Mutations in a minibinder against a Paraburkholderia response regulator

The target is a response regulator from Paraburkholderia, possibly a single domain of it.

Target sequence: MAPGYSKLSVYVIEDSAIVLRQLVALIESSGLAKVVGMSDDATAAVGEILLLTPDVVLVDIHLRVGSGLQVIVTLKAARCNAIKIVLTNHSLPAVRRAATAAGADHFFDKTSEISSAIDTINTLARQRSGGLWVGSRGERNT

Starting binder sequence: QKMTFEDMLQELQKLASKAKDSEEKKEFMEAFIDFAAAFEEAGGEDFNFEDIFDEDDFPMSDEEFRFLLEELLSVLEELAKLNQ

This is the structural model for those sequences.
């Protein structure tokens, strides 16, 4: 295993404990990504994300407390550079447009597109590792 | 006498609860978008509420409408806090 290799860090915001456990297992199954934190509360999530500075935030819109759109808007206003992926059961077109306007980078339907969300995370992890393998550091390392 | 931003949000929420048919829901969404656009122009965060409305989304079920409304109001409330 090459020195300097690091896993893509993911923060997960989901209000179902069963779904959350499934997502953690799926995200970590490739060995390329690691879940570094989780919450079901929009305000708590923002505070932890700003502290942990994850590479990716995976967020449901409907939460036990607050809204995933609130998280995305607040992170954008705070200039958080995490890639923001929505995974939600509420995928009607206006909600997609609202998520995009809030600053989401990707949007997936939880009932039919979980594998696409995981594939996106794995692609991002490979892109990060590919830069390390070719010897170039990303501009974010200055 | 001027209404506060929070008073205006409460009035919008009351109007939303009265919307019964697809035309009333469209009219409410147009009013909400106009209100939110005025808020953005007055120095709020750059959140393009105008891009969210599309007549082709209607008819929309009562459940879908209430969900969308609650999410948009939550975004607007958060944007108002951020502009404090």
């Amino acid at each position: 295993m090459a020195p300097g290799y690091s896993k893509l860090s993911v923060y997960v915001i989901e209000d179902s404990a069963i779904v959350l456990r499934q997502l953690v297992a799926l995200i970590e199954s490739s060995g390329l990504a690691k879940v570094v934190g989780m919450s079901d509360d929009a305000t708590a999530a923002v505070g932890e994300i700003l502290l942990l500075t994850p590479d990716v935030v995976l967020v449901d819109i409907h939460l036990r407390v607050g809204s995933g759109l609130q998280v995305i808007v607040t992170l954008k206003a705070a200039r958080c550079n995490a890639i923001k992926i929505v995974l939600t059961n509420h995928s009607l077109p206006a909600v997609r447009r609202a998520a995009t306007a809030a600053g989401a980078d990707h949007f997936f339907d939880k009932t039919s597109e979980i594998s696409s969300a995981i594939d996106t995370i794995n692609t991002l992890a490979r892109q990060r590792s590919g830069g390390l393998w070719v010897g170039s550091r990303g501009e974010r390392n200055t | 006498q001027k209404m506060t931003f929070e008073d205006m949000l409460q009035e919008l929420q009351k109007l939303a609860s009265k919307a019964k048919d697809s035309e009333e829901k469209k009219e409410f969404m147009e009013a909400f978008i106009d209100f939110a656009a005025a808020f953005e122009e007055a120095g709020g965060e750059d959140f393009n509420f105008e891009d969210i409305f599309d007549e082709d989304d209607f008819p929309m079920s009562d459940e879908e409408f209430r969900f969308l409304l609650e999410e948009l109001l939550s975004v607007l409330e958060e944007l108002a806090k951020l502009n404090q």

All structures and effects described here are computed predictions, and none has been checked by experiment.

1. M60H and L72D are combined as M60->H + L72->D in the starting binder, the initial reference. Loop residue M60 has no steady target contact, and L72 in helix 3 grazes target A98. Under these mutations, predicted binding is far worse. No reliable pose emerges, possibly because aspartate puts a charge in a nonpolar setting. The reference stands.

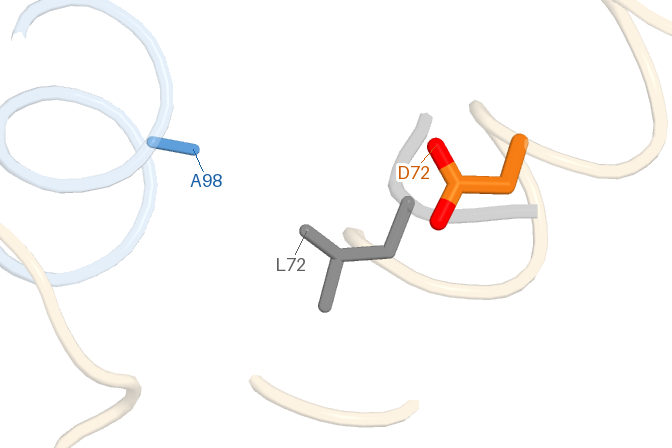
L72->D near target A98, overlaid on the reference pose, with the old side chain gray, the new one orange and target residues blue. The close-ups each come from a single predicted structure, whose polar contacts are dashed; the description keeps to bonds found in a majority of the models.

2. E45->R + E64->L alters a binder loop residue without steady target contact and a helix 3 residue resting on target L92. Per the model, the pair probably impairs recognition and is dropped. R45 stays unengaged and L64 still meets L92, so the contacts do not explain the decline.

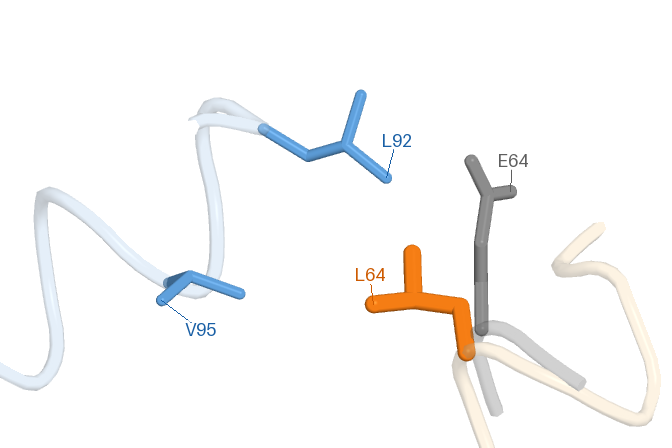
E64->L beside target L92 and V95.

3. In I52->L + E78->D, binder loop residue I52 contacts target A98 and hydrogen-bonds through its backbone to R97, while E78 in helix 3 hydrogen-bonds to target T74. The predicted binding call is a loss. The complex cannot be placed reliably, leaving it unclear whether altered branching or the shorter acid matters. Neither mutation is kept.

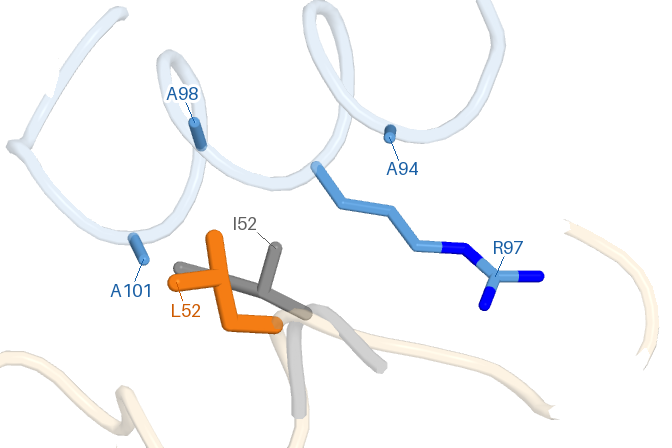
I52->L with target A94, R97, A98 and A101.

4. E71->Q changes a helix 3 residue that lies against target I61 and hydrogen-bonds to target S67. The computed annotation is affinity-enhancing, and this variant becomes the reference. Glutamine keeps both contacts, so the benefit plausibly comes from removing a charge beside a hydrophobic surface while preserving the hydrogen bond.

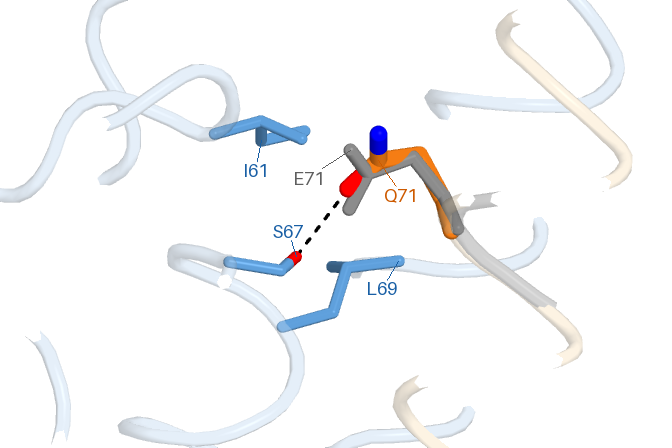
E71->Q among target I61, S67 and L69.

5. Q71->F replaces the binder amide that contacts target I61 and S67. The modelled binding outlook is strongly negative, and Q71 stays. The ring meets target I61, H62 and L69 but cannot hydrogen-bond to S67, and binder contacts around target K76 and A101 rearrange. Added hydrophobic contact apparently cannot offset the bulk and the missing bond.

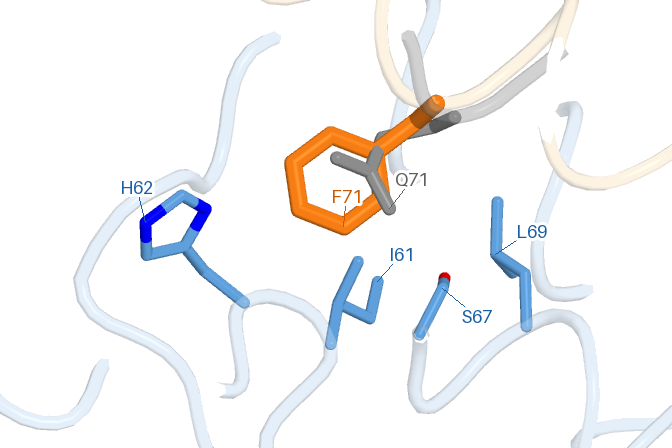
Q71->F with target I61, H62, S67 and L69.

6. L68->M concerns a helix 3 residue seated on target A94. For the binder carrying it, predicted association is about on par with the reference, which is retained. Methionine also reaches target V95, and binder I52 and F53 meet A94, while binder S74 loses its hold on target Q70. The site seems to accept either long nonpolar side chain.

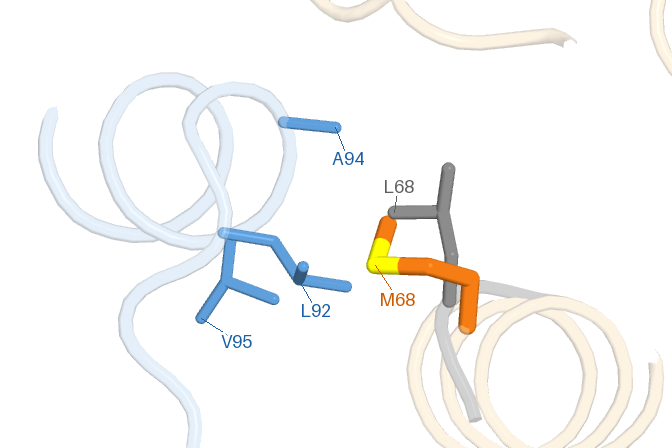
L68->M near target L92, A94 and V95.

7. D57->I + E78->A removes the binder's D57 salt bridge to target R97 and its E78 hydrogen bond to target T74. Under these mutations, predicted binding is better, and both enter the reference. I57 only brushes target A94, and A78 brushes Q70 and T74. However, binder E45 and F47 now reach target K76, F49 reaches A101, and D56 pairs with R97. A resettled loop may explain the gain, which cannot be assigned to either mutation alone.

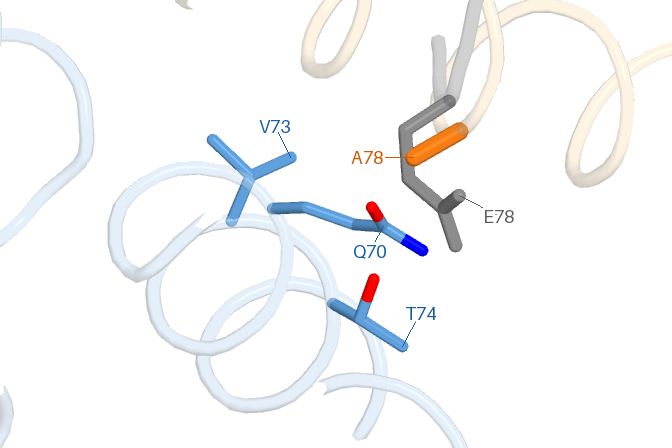
E78->A opposite target Q70, V73 and T74.

8. D56->Q + Q71->M changes the binder loop acid paired with target R97 and the amide contacting target I61 and S67. Per the model, this probably impairs recognition, so the reference holds. Q56 scarcely reaches R97, and binder I52 loses its backbone bond to it. M71 meets I61 and S67 without a hydrogen bond, although binder S74 forms one to S67. Either polar site could account for the loss.

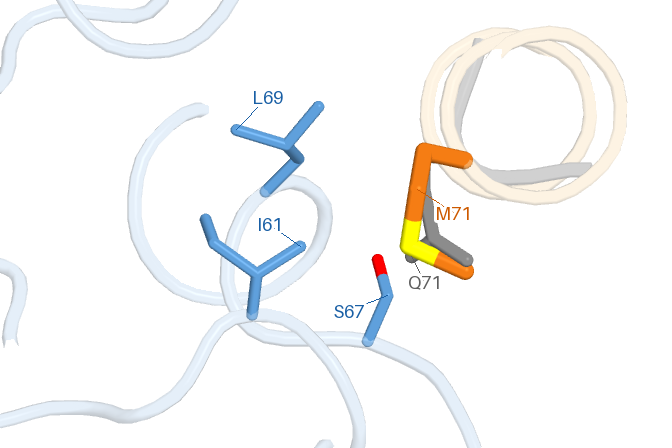
Q71->M with target I61, S67 and L69.

9. L72->D + L82->I alters helix 3 residues in marginal contact with target A98 and A77, respectively. The predicted binding call is a large loss, and the pair is discarded. Again D72 accompanies an unreliable pose, suggesting that L72 matters beyond its slight contact, perhaps by supporting the binder's fold.

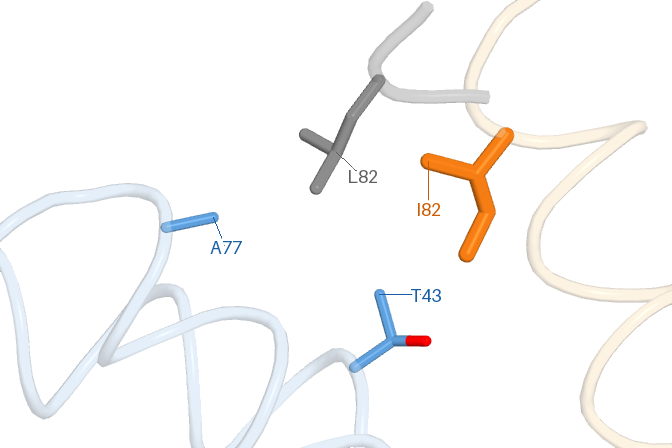
L82->I near target T43 and A77, overlaid on the reference pose.

10. In F67->N + L68->V, binder F67 nestles among target I61, H62, H90 and V95, and L68 covers target A94. The computed annotation is strongly affinity-reducing, and the reference is unchanged. No dependable pose is found. Shrinking both helix 3 residues, and making one polar, probably removes a central hydrophobic anchor.

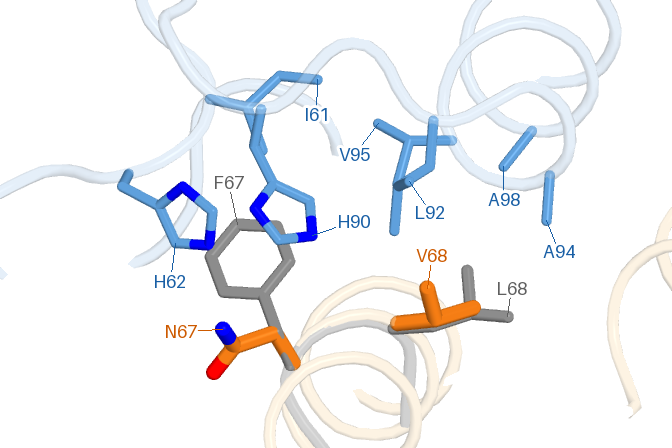
F67->N + L68->V facing target I61, H62, H90, L92, A94, V95 and A98.

11. S74->G removes a helix 3 side chain that skims target S67 and Q70. The modelled binding outlook is likely neutral, and S74 is retained. Glycine still skims Q70, and binder Q71 gains contact with target L69. The serine appears to contribute little.

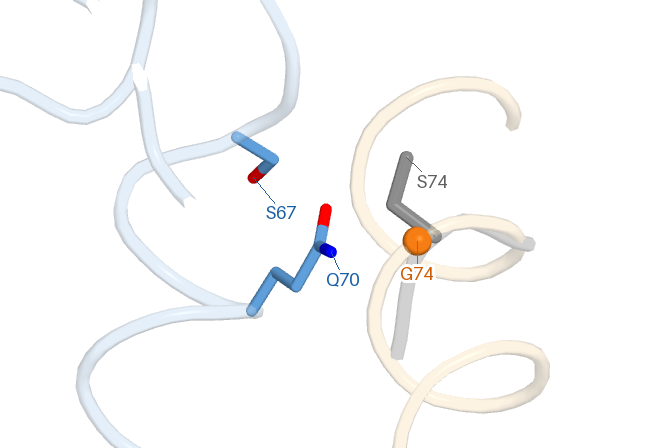
S74->G beside target S67 and Q70.

12. D56->L + E64->L replaces the binder acids that pair with target R97 and rest on target L92. For this binder, predicted association is heavily disfavored relative to the reference, which stands. L64 keeps L92, but L56 only grazes target A94. The salt bridge disappears, as do the backbone bonds from binder D51 and I52 to R97. Releasing R97 is a plausible cause, though E64->L also appears in the weaker variant 2.

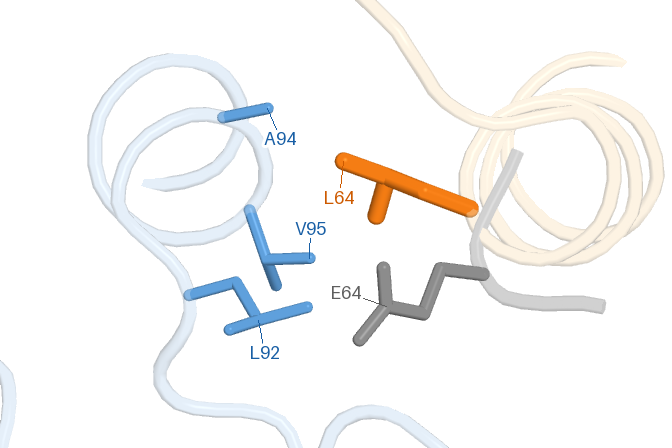
E64->L with target L92, A94 and V95.

13. F47->L + L72->E changes a binder loop ring lying on target V73, K76 and A102, and the leucine near target A98. Under these mutations, predicted binding is far worse, and neither is adopted. The pose is unreliable, as in both earlier variants with an acid at binder position 72, though losing the ring may contribute.

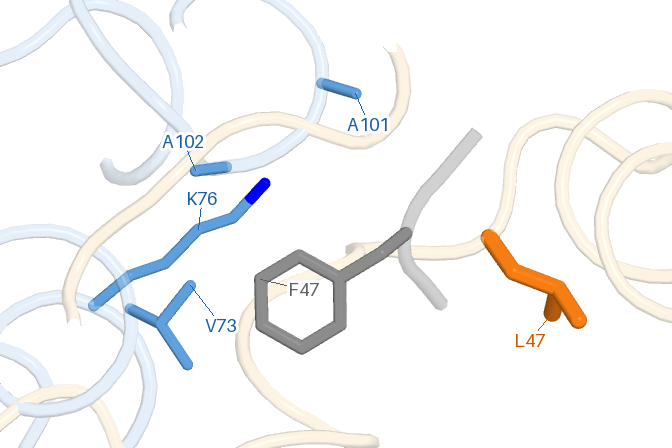
F47->L near target V73, K76, A101 and A102, overlaid on the reference pose.

14. In S22->R + I52->V, S22 in helix 2 has no steady target contact, while binder I52 touches target A98 and A101 and bonds through its backbone to R97. Per the model, the pair probably enhances recognition, and it joins the reference. R22 stays unengaged, and V52 keeps R97 and A98. Binder F49 gains target A102, and Q71 gains L69. Valine may let the loop sit closer, but an indirect effect of R22 is also possible.

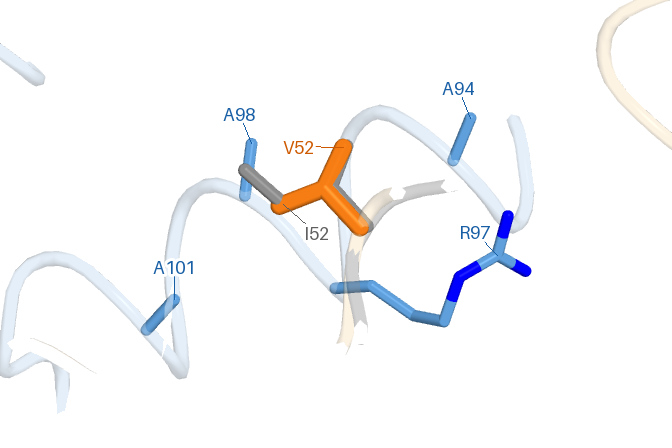
I52->V with target A94, R97, A98 and A101.

15. F67->I replaces the binder ring set among target I61, H62, H90 and V95. The predicted binding call is a loss, so F67 stays. Of those partners, isoleucine keeps only H90. Hydrophobicity alone seems insufficient at a site that a broad ring can span.

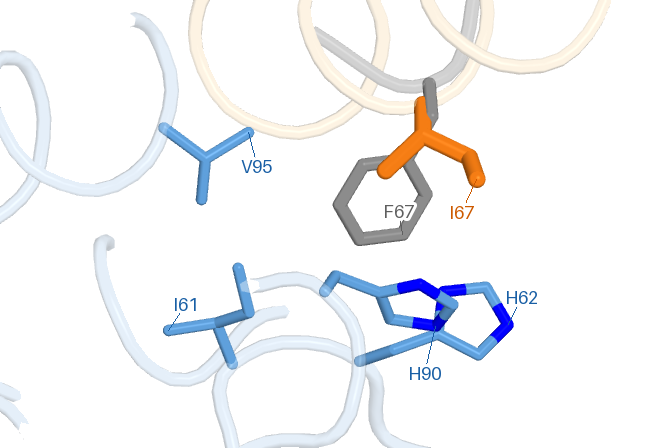
F67->I among target I61, H62, H90 and V95.

16. F47->H + D54->K alters the binder ring on target V73, K76 and A102, and a loop acid that brushes target R97. The computed annotation is strongly affinity-reducing, and the pair is dropped. H47 keeps K76 and bonds to the target A101 backbone but leaves V73 and A102. K54 lies against R97, whose salt bridge shifts from binder D56 to E55, and binder E45 loses its bridge to target R79. Poorer nonpolar coverage and adjacent like charges may both contribute.

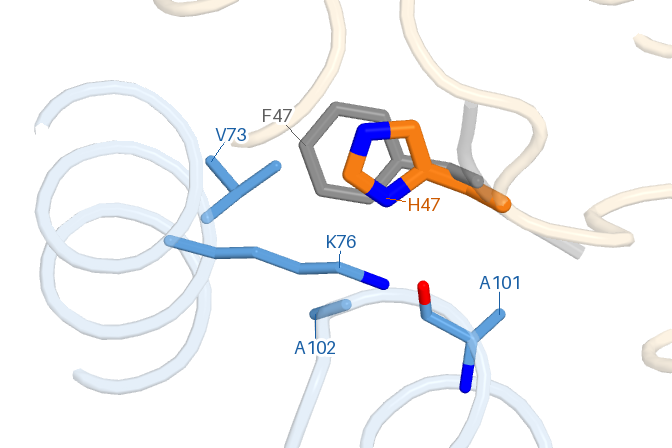
F47->H with target V73, K76, A101 and A102.

17. Q10->K + D46->E changes a helix 1 residue without steady target contact and a binder loop residue just touching target K76. The modelled binding outlook is likely negative, and the reference holds. K10 remains unengaged and E46 gains a backbone hydrogen bond to K76, so the contacts offer no explanation.

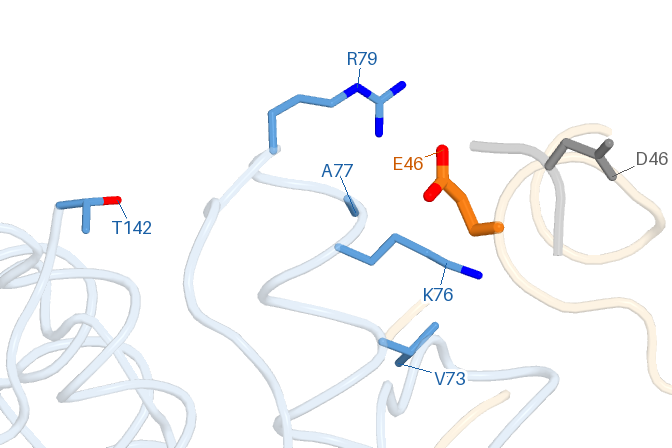
D46->E near target V73, K76, A77 and R79.

18. F47->L + L79->V shrinks the binder ring on target V73, K76 and A102, and a helix 3 residue that also meets V73. For this binder, predicted association is disfavored relative to the reference, which is kept. V79 still reaches V73, but L47 has no steady contact, suggesting that leucine cannot fill the ring's place.

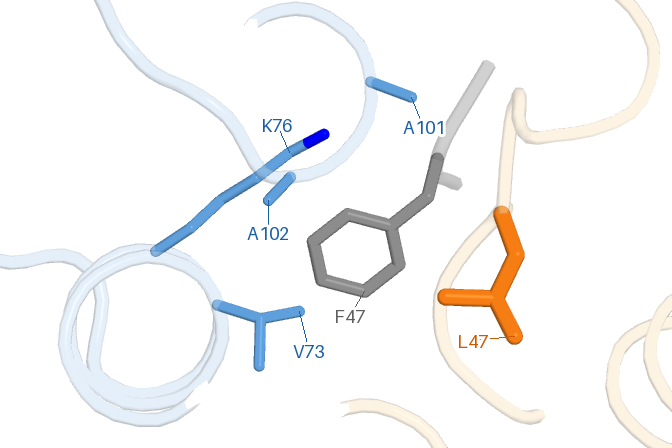
F47->L opposite target V73, K76, A101 and A102.

19. In M60->F + S74->P, binder M60 lightly touches target L92 and A94, and S74 skims target S67 and Q70. Under these mutations, predicted binding is far worse, and neither is carried forward. F60 meets A94 and P74 meets target G66 and Q70, but the D56 bridge to target R97 is lost, and binder Q71 now bonds to S67 through backbone instead. Since glycine is tolerated at position 74, proline may be distorting helix 3, though F60 is not excluded.

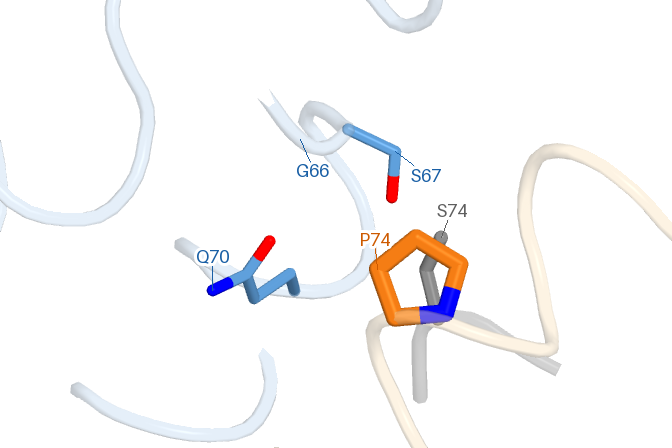
S74->P beside target G66, S67 and Q70.

The best design is variant 14, which carries S22->R + I52->V + D57->I + E71->Q + E78->A. It is predicted to bind far better than the starting binder, with a confidently modelled interface.

Final binder sequence: QKMTFEDMLQELQKLASKAKDREEKKEFMEAFIDFAAAFEEAGGEDFNFEDVFDEDIFPMSDEEFRFLLEQLLSVLEALAKLNQ

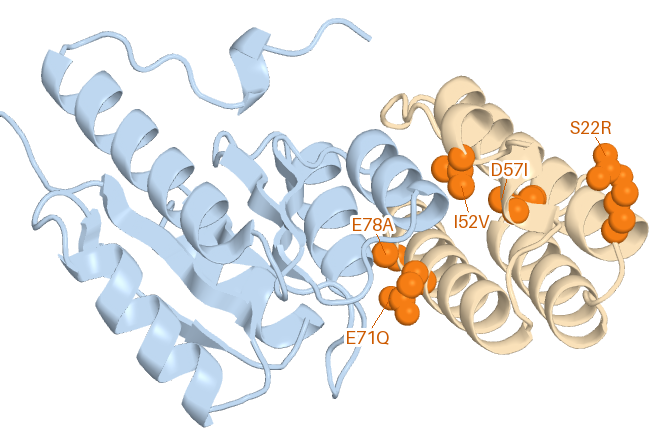
The final complex, with the target pale blue, the binder pale orange and side chains that differ from the start as orange spheres.

The predictions favor a binder that covers this target with two aromatic anchors: F67 among target I61, H62, H90 and V95, and F47 over target V73, K76 and A102. Nonpolar binder residues fill the surrounding surface, with F49 on target A101 and A102, V52 on A98, leucine or methionine at 68 on A94 and V95, and V75 and L79 on V73. At binder position 71, a neutral amide that hydrogen-bonds to target S67 is preferred to an acid or a phenyl ring. Target R97 is best held by binder D56 and the backbone of residues 51 and 52, while binder E45 pairs with target R79 and E64 rests on target L92.

The predictions disfavor smaller or more polar replacements for either anchor, acids at binder position 72, nonacidic residues at 56, leucine at 64 and proline at 74. Apart from F67->I, these cautions rest on paired mutations and are correspondingly less certain.